A phenylalanine near the C-terminus of the target, UDP-glucose 4-epimerase from Eubacterium, offered an aromatic ring to pack against, next to a helix with a largely hydrophobic face. A 92-residue minibinder covered both, mainly with its helices 1 and 4. All structures and binding effects here were computed, and none was measured.

Target sequence: MIPIILEVAAGEREAVQVFGNDYPTKDGTGVRDFIHVVDLVDAHILGLDKLFRNESAIYNLGNGQGFTVMEMIEAARKVTGHPVSAIITDRRPGDIAISIASSEKAKQELGWEPKYQEVEKIIETAWKFKQSRHEKED

Starting binder: HRLTRAQLMLLARAFLDAARDYLESGGEGDPEDFLARFSRRADEIEDPGAREFARQMHRELARQIPHMDADELVRFMMDMIRELIRAIRDAQ

Backbone model:
Amino acid sequence: MIPIILEVAAGEREAVQVFGNDYPTKDGTGVRDFIHVVDLVDAHILGLDKLFRNESAIYNLGNGQGFTVMEMIEAARKVTGHPVSAIITDRRPGDIAISIASSEKAKQELGWEPKYQEVEKIIETAWKFKQSRHEKED
Amino acid sequence: HRLTRAQLMLLARAFLDAARDYLESGGEGDPEDFLARFSRRADEIEDPGAREFARQMHRELARQIPHMDADELVRFMMDMIRELIRAIRDAQ
Repeated sequence: MIPIILEVAAGEREAVQVFGNDYPTKDGTGVRDFIHVVDLVDAHILGLDKLFRNESAIYNLGNGQGFTVMEMIEAARKVTGHPVSAIITDRRPGDIAISIASSEKAKQELGWEPKYQEVEKIIETAWKFKQSRHEKED
Repeated sequence: HRLTRAQLMLLARAFLDAARDYLESGGEGDPEDFLARFSRRADEIEDPGAREFARQMHRELARQIPHMDADELVRFMMDMIRELIRAIRDAQ
């Protein structure tokens, strides 16, 4: 989702497709959870000691705060300063209104505390990284 | 693999720390910065076998990473992390 939105902001894609706007959510678009890649790497670092002691477990990782698809698009417009065109289309088969992962086990057992919990910060970090790679290649 | 579980842990920690620091700095978009961070951490590994393997891994990464865009690099790093974790689990 976020990579596609940023491709539109960079002019590499014409529009973001928004699959449904009639869900029982804040603005009718689906709610999704996102985890910043730095927070994901931190969880793996915290888990290394458990793996070394043969204490394996399965953890769900998420920032615990959901954002609608439209909230992510609006945040991208604000952060990038570019238009992000959105096309509303029909729901996809199997899509759900809200998809949020519970990370309570990871927080309790690993002491994992995500740093990047706001959608604008998540998008800002991804945008800076995308722009830096593009500029260097040119 | 030929590495012990303890050696794999040292390698995984060096890779994860370099990846975390690179991604947190915003990456500047320069894969050479990640490679430099990993090389430094690899050289700091006191175990000679793990250190030599990490240096070999750095040389292989130096051939692949410069050809990747931002999204490919992040995906590649996460795939490598998952492979390292799987190798540690399997070395029981």

Binder Y22, A70 and V74 surrounded that phenylalanine, F129, while helix 1 and the later turns of helix 4 lay along target V37 to F52. Each candidate was built on the running best, initially this design.

The predicted affinity with Y22->G, E28->W and R89->A showed a decline from the running best. In helix 1, binder Y22 had rested on target F129, whereas the other two positions only grazed the target. Losing the ring was the likeliest cause, but no reliable pose emerged to check this.

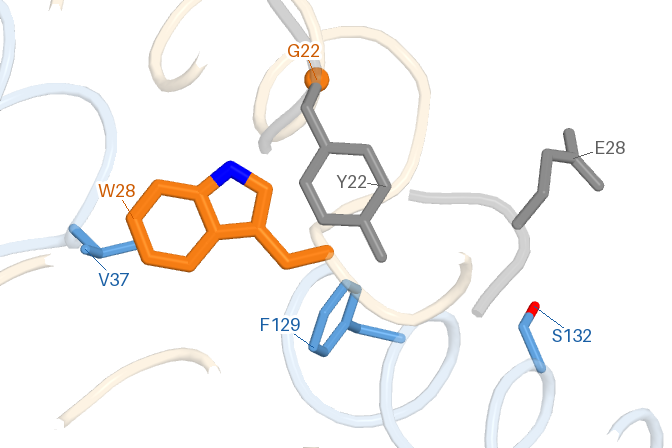
E28->W and Y22->G overlaid on the earlier pose near target V37, F129 and S132, with old side chains gray, new ones orange and target residues blue. Each close-up shows one of several predicted models, with close polar atoms joined by dashes; the discussion ignores those that don't recur across predictions.

With R5->E, R20->P, I85->L and Q92->N swapped in, the design ended up a far weaker predicted binder. Binder R5 had hydrogen-bonded to target N54 and the L51 backbone, and binder R20 had leaned on target I45. The new placement was uncertain, though proline, lacking a backbone NH, may have distorted helix 1.

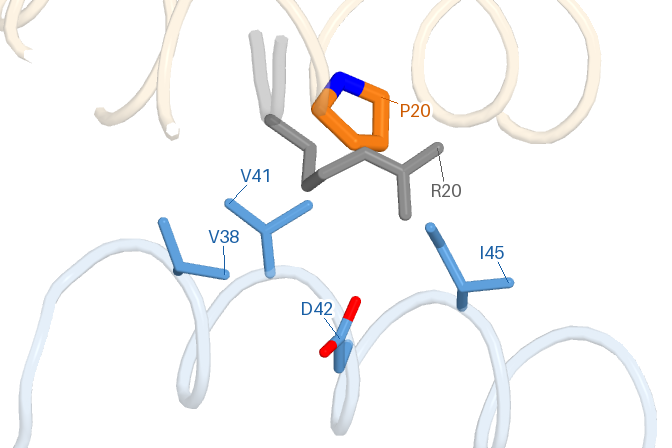
R20->P beside target V38, V41, D42 and I45.

If A6->M, L16->P and L23->K went ahead, the running best was expected to remain much the better binder. Binder L16 had nestled against target H44, I45 and L48, and binder L23 against target V37. A mid-helix proline and a charge facing valine were both plausible culprits, with no trustworthy complex to inspect.

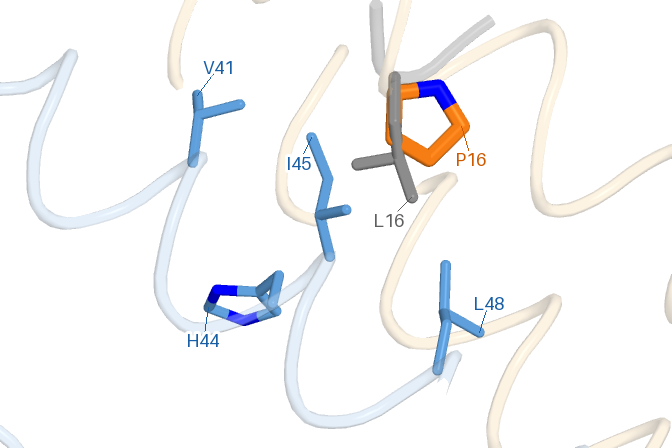
L16->P with target V41, H44, I45 and L48.

Relative to the running best, Y22->W and I81->M seemed to favor complex formation in the predictions. Binder W22 kept the contact with target F129 using a larger ring. In helix 4, I81 had met only target H44, while the longer, unbranched methionine also reached L40 and V41. Better filling of that patch may have outweighed the loss of binder R5's hydrogen bonds, though neither swap was tested alone. Both were carried forward.

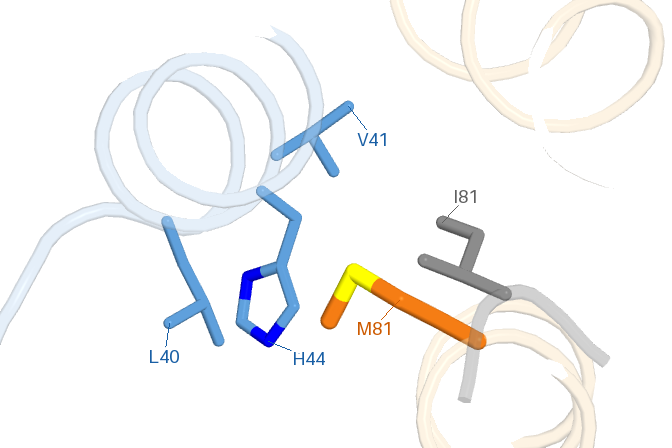
I81->M against target L40, V41 and H44.

For R13->Y with E24->N, computed affinity fell far below the running best. Binder R13 had formed a salt bridge with target D49 while lying across I45 and L48, and binder E24 had paired with target K115. No convincing pose remained, perhaps because neutral replacements could supply neither charge pair.

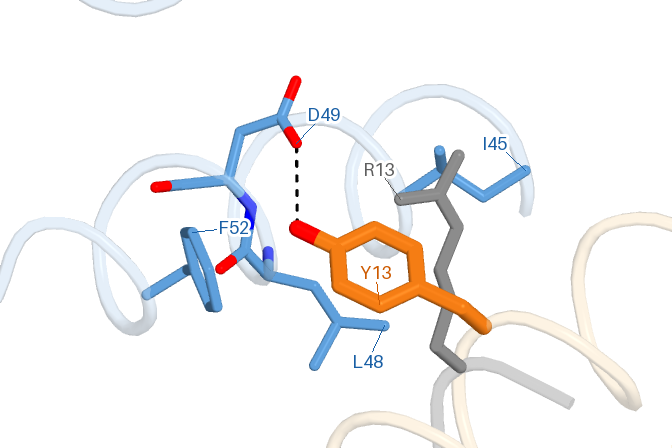
R13->Y near target I45, L48, D49 and F52.

Swapping in M9->I, A70->M and V74->H gave a much weaker modelled binder. Binder M9 had covered target L48, L51 and F52, while the small binder residues A70 and V74 had sat against target F129. Bulkier side chains may have crowded that ring, but the new contacts could not be established.

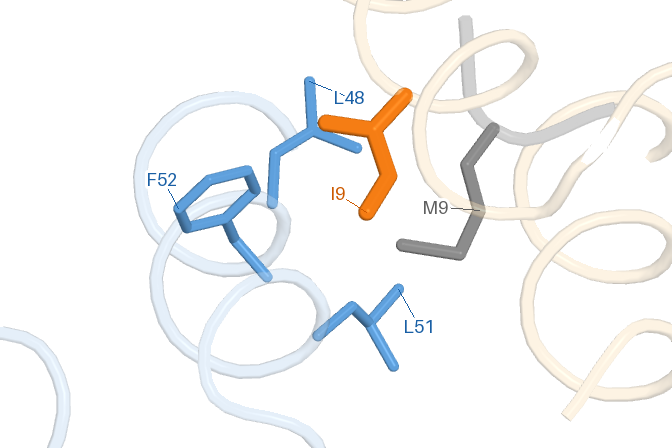
M9->I alongside target L48, L51 and F52.

Against a candidate with R5->I, V74->A and M81->Q, the running best was predicted to bind far better. Alanine shortened the binder's reach toward target F129, and glutamine put a polar amide where methionine had covered target L40, V41 and H44. Either could have cost hydrophobic packing, although the pose was too uncertain to tell.

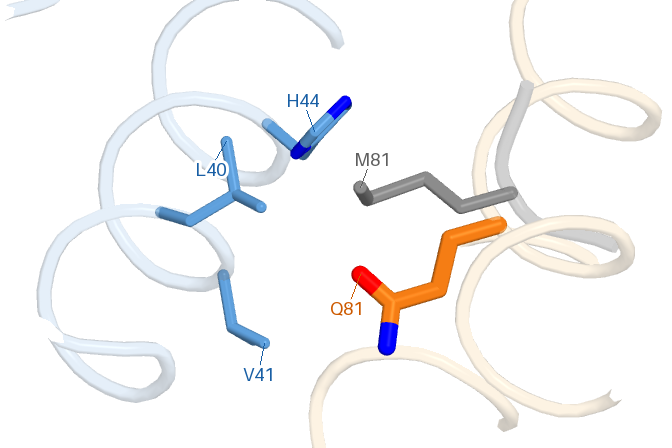
M81->Q facing target L40, V41 and H44.

The combination R20->V, G26->Y and I85->S appeared to strongly disfavor the computed complex. In the running best, binder R20 lay over target V41 and I45 and formed a salt bridge with D42; the other two positions made only glancing contact. Valine lacks both the reach and the charge, a reasonable explanation in the absence of a dependable pose.

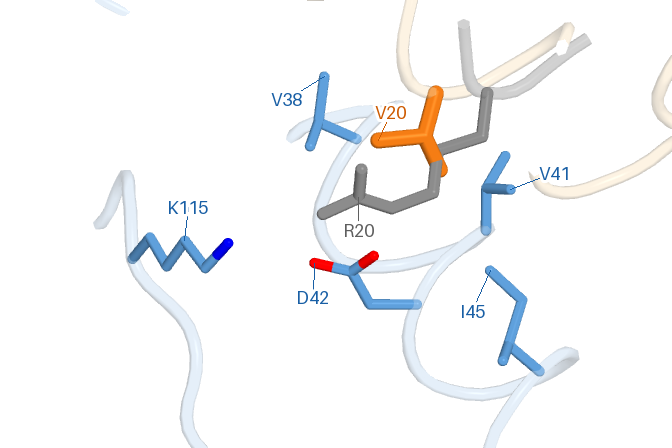
R20->V among target V38, V41, D42, I45 and K115.

The affinity prediction for A12->R, L16->I and M78->I was a steep decline. Binder A12 had sat just off target L48, and binder L16 and M78 had both touched target V41. The candidate found no clear placement. Arginine may have been too large, or the beta-branched isoleucines the wrong shape.

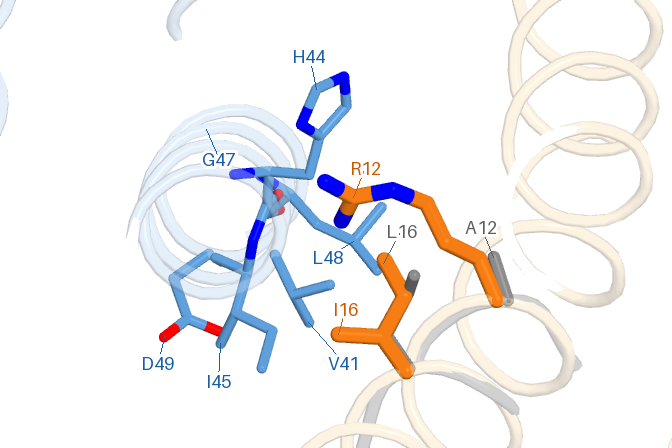
L16->I and A12->R overlaid on the earlier pose, with target V41, H44, I45, L48 and D49.

Once A12->F, R13->P, G27->S and D71->R were in, predicted binding came out far weaker. These swaps removed the side chains that had formed salt bridges from binder R13 to target D49 and from binder D71 to target K130. They also put proline into helix 1, leaving several suspects and no credible pose.

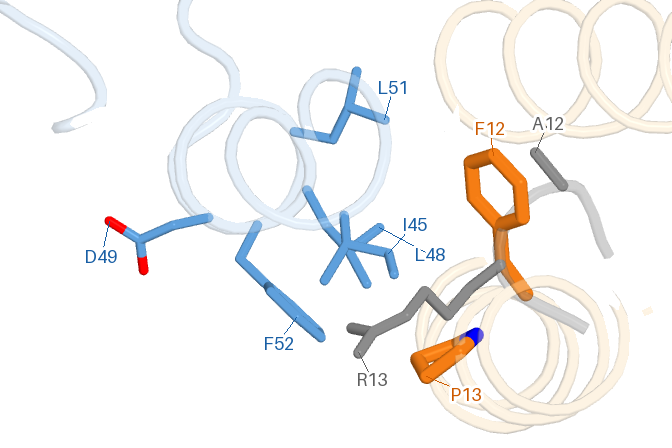
R13->P and A12->F by target I45, L48, D49, L51 and F52.

If M9->I, G26->A and D71->E went ahead, the running best was predicted to be outperformed. Binder I9 held target L51 and F52 but let go of L48, loop residue A26 only brushed the target, and binder E71 kept the salt bridge to target K130. Elsewhere, binder A12, M78 and I88 gained packing on target L48, V37 and L51, respectively, suggesting a better overall seat.

All three swaps were kept. In hindsight, the earlier setback involving M9->I probably came from its companions.

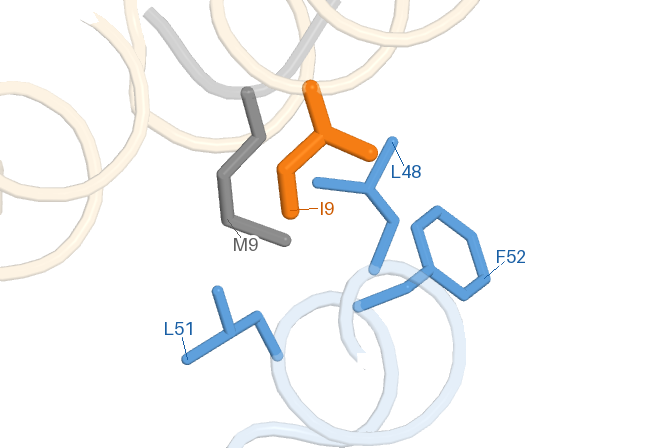
M9->I next to target L48, L51 and F52.

Relative to this running best, A26->V, G27->E, M81->F and I85->L seemed to heavily disfavor modelled binding. Binder F81 touched target H44 but no longer L40 or V41, L85 made only faint contact, and both loop positions drifted off the target. The rigid ring may have failed to follow a surface that flexible methionine fitted.

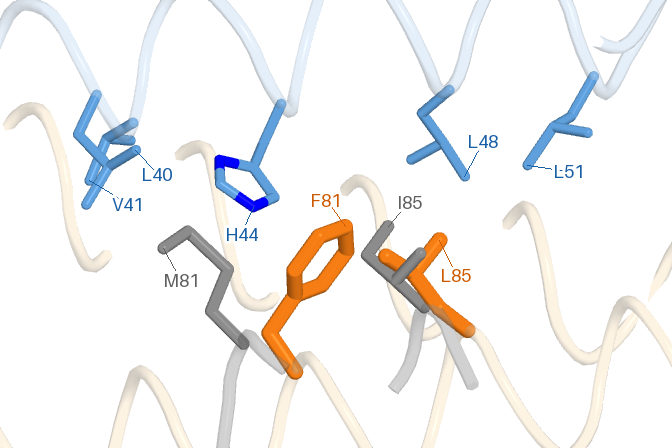
M81->F and I85->L with target L40, V41, H44, L48 and L51.

Predicted affinity with A70->H and M78->L showed no real departure from the running best. Binder H70 added target S132 to its F129 contact, while binder L78 kept target V37 but lost V41. The effects may have cancelled or both been small. Neither swap was kept.

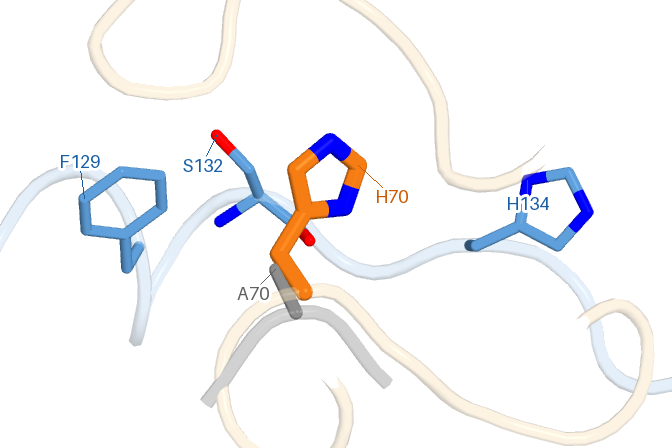
A70->H near target F129, S132 and H134.

Introducing P31->D, E72->P and V74->W left a far weaker predicted binder. Where valine had rested on target F129, the tryptophan lay on V37 and L40. Binder P72 had no lasting target contact but could have disturbed helix 4. New backbone hydrogen bonds, including one from binder D31 to target K136, evidently did not compensate.

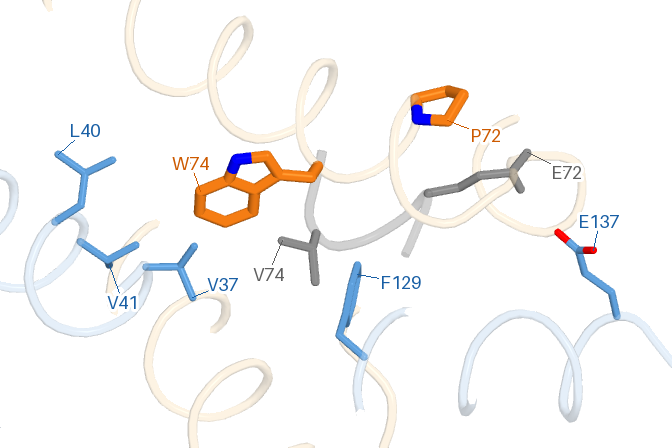
V74->W and E72->P with target V37, L40, V41, F129 and E137.

Set against G27->N with V74->W, the running best was expected to be by far the better binder. Binder W74 touched target V37 and F129, but binder E71 lost its salt bridge to target K130, and N27 sat clear of the target. This second poor result with tryptophan, now without proline, suggested that position 74 had little spare room.

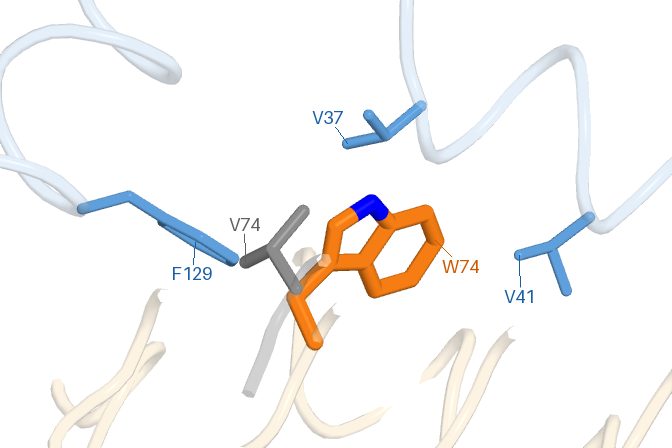
V74->W beside target V37, V41 and F129.

Compared with the running best, R5->W and V74->F seemed to disfavor the predicted complex. Binder W5 gained packing on target L51, but F74 traded target F129 for V37, and binder M81 lost target L40 and V41. Again, bulk at position 74 may have displaced neighbouring contacts.

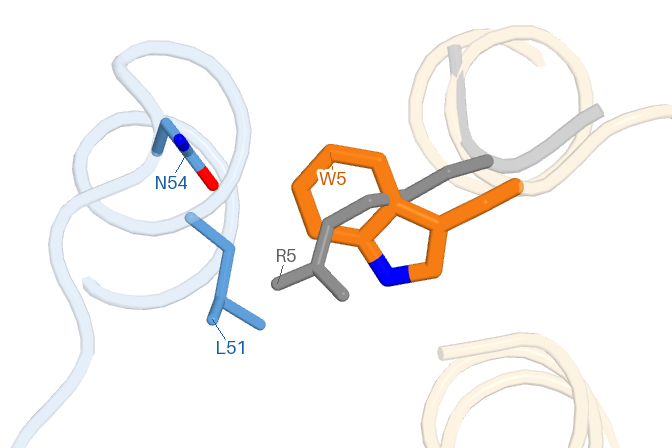
R5->W by target L51 and N54.

For I9->L, E24->S, A26->E and G27->D, the computed affinity declined. Binder L9 preserved the contacts with target L51 and F52. Binder S24 still touched target V38 but lacked glutamate's salt bridge to K115 and hydrogen bond to Y116. That looked the clearest cost, although the new loop acids could have contributed.

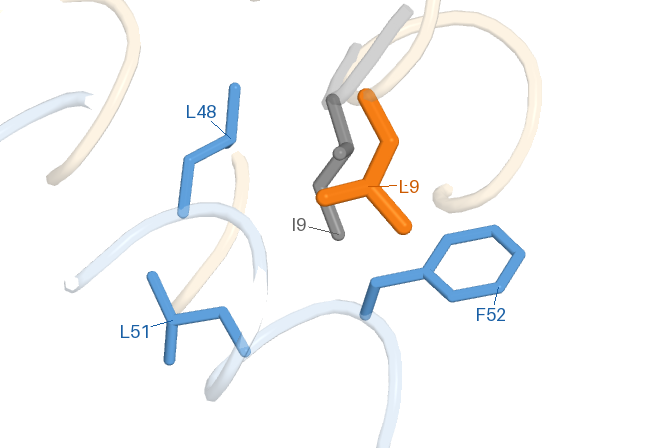
I9->L against target L48, L51 and F52.

With L23->F and E71->K swapped in, the design ended up weaker in predicted binding. Binder F23 added target V41 to its V37 and F129 contacts. Binder K71, its charge reversed, left target K130 and paired with target E7. Possibly the original pairing was worth more, but the phenylalanine was not separately cleared.

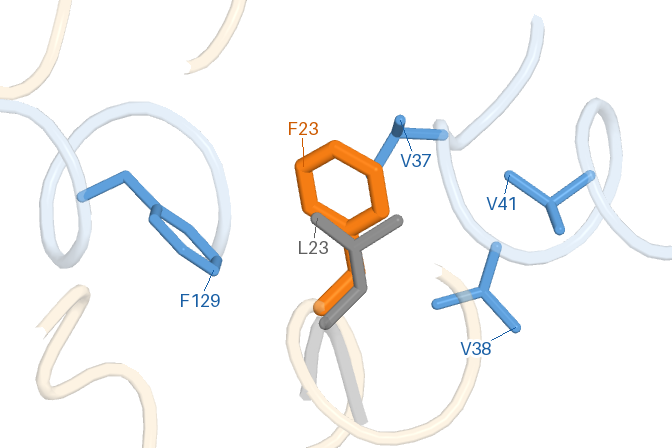
L23->F among target V37, V38, V41 and F129.

If A6->R, R55->Q, A70->D and I85->M went ahead, the prediction was that the running best would be surpassed. Unlike alanine, binder R6 reached target F52, lying against it and hydrogen-bonding to its backbone. Binder D70 stayed on target F129 and added hydrogen bonds to S132 and H134, polar loop residues well suited to a carboxylate. Binder M85 extended its position's contact from target H44 to L48 as well, while Q55, in helix 3, stayed out of the interface. No swap could be credited alone, and all four were kept.

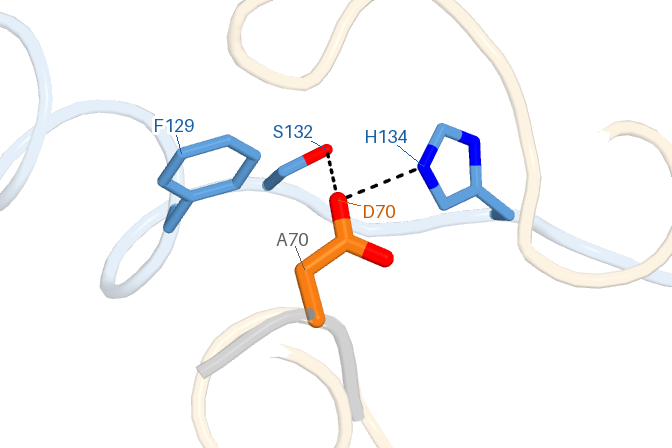
A70->D with target F129, S132 and H134.

That candidate was the overall best, with a confidently modelled interface and far better predicted binding than the start. It carried A6->R, M9->I, Y22->W, G26->A, R55->Q, A70->D, D71->E, I81->M and I85->M.

Final binder: HRLTRRQLILLARAFLDAARDWLESAGEGDPEDFLARFSRRADEIEDPGAREFAQQMHRELARQIPHMDDEELVRFMMDMMRELMRAIRDAQ

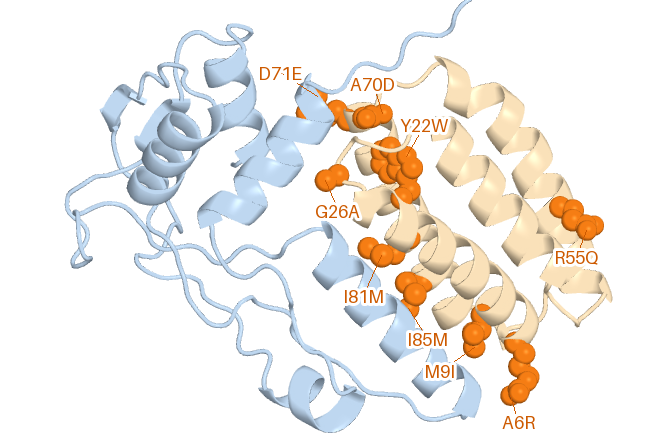
The whole final complex, with the target pale blue, the binder pale orange and side chains that differ from the start as orange spheres.

Along the target's V37 to F52 helix, the predictions favored an aliphatic binder face: I9, a small A12, L16 and L23 from helix 1, and flexible methionines at 81 and 85 from helix 4. Around target F129, they favored an aromatic side chain at binder 22, a compact valine at 74, and an aspartate at 70 able to reach the adjoining polar loop. At the rim, they favored binder R13, R20 and E71 opposite target D49, D42 and K130, with binder E24 near target K115 and Y116, and binder R6 on target F52.

Since every swap came with others, the things to avoid are inferences too. The predictions went against candidates with proline in the contacting helices, a large ring at binder 74, glutamine or phenylalanine at 81, or rim charges that had been removed or reversed.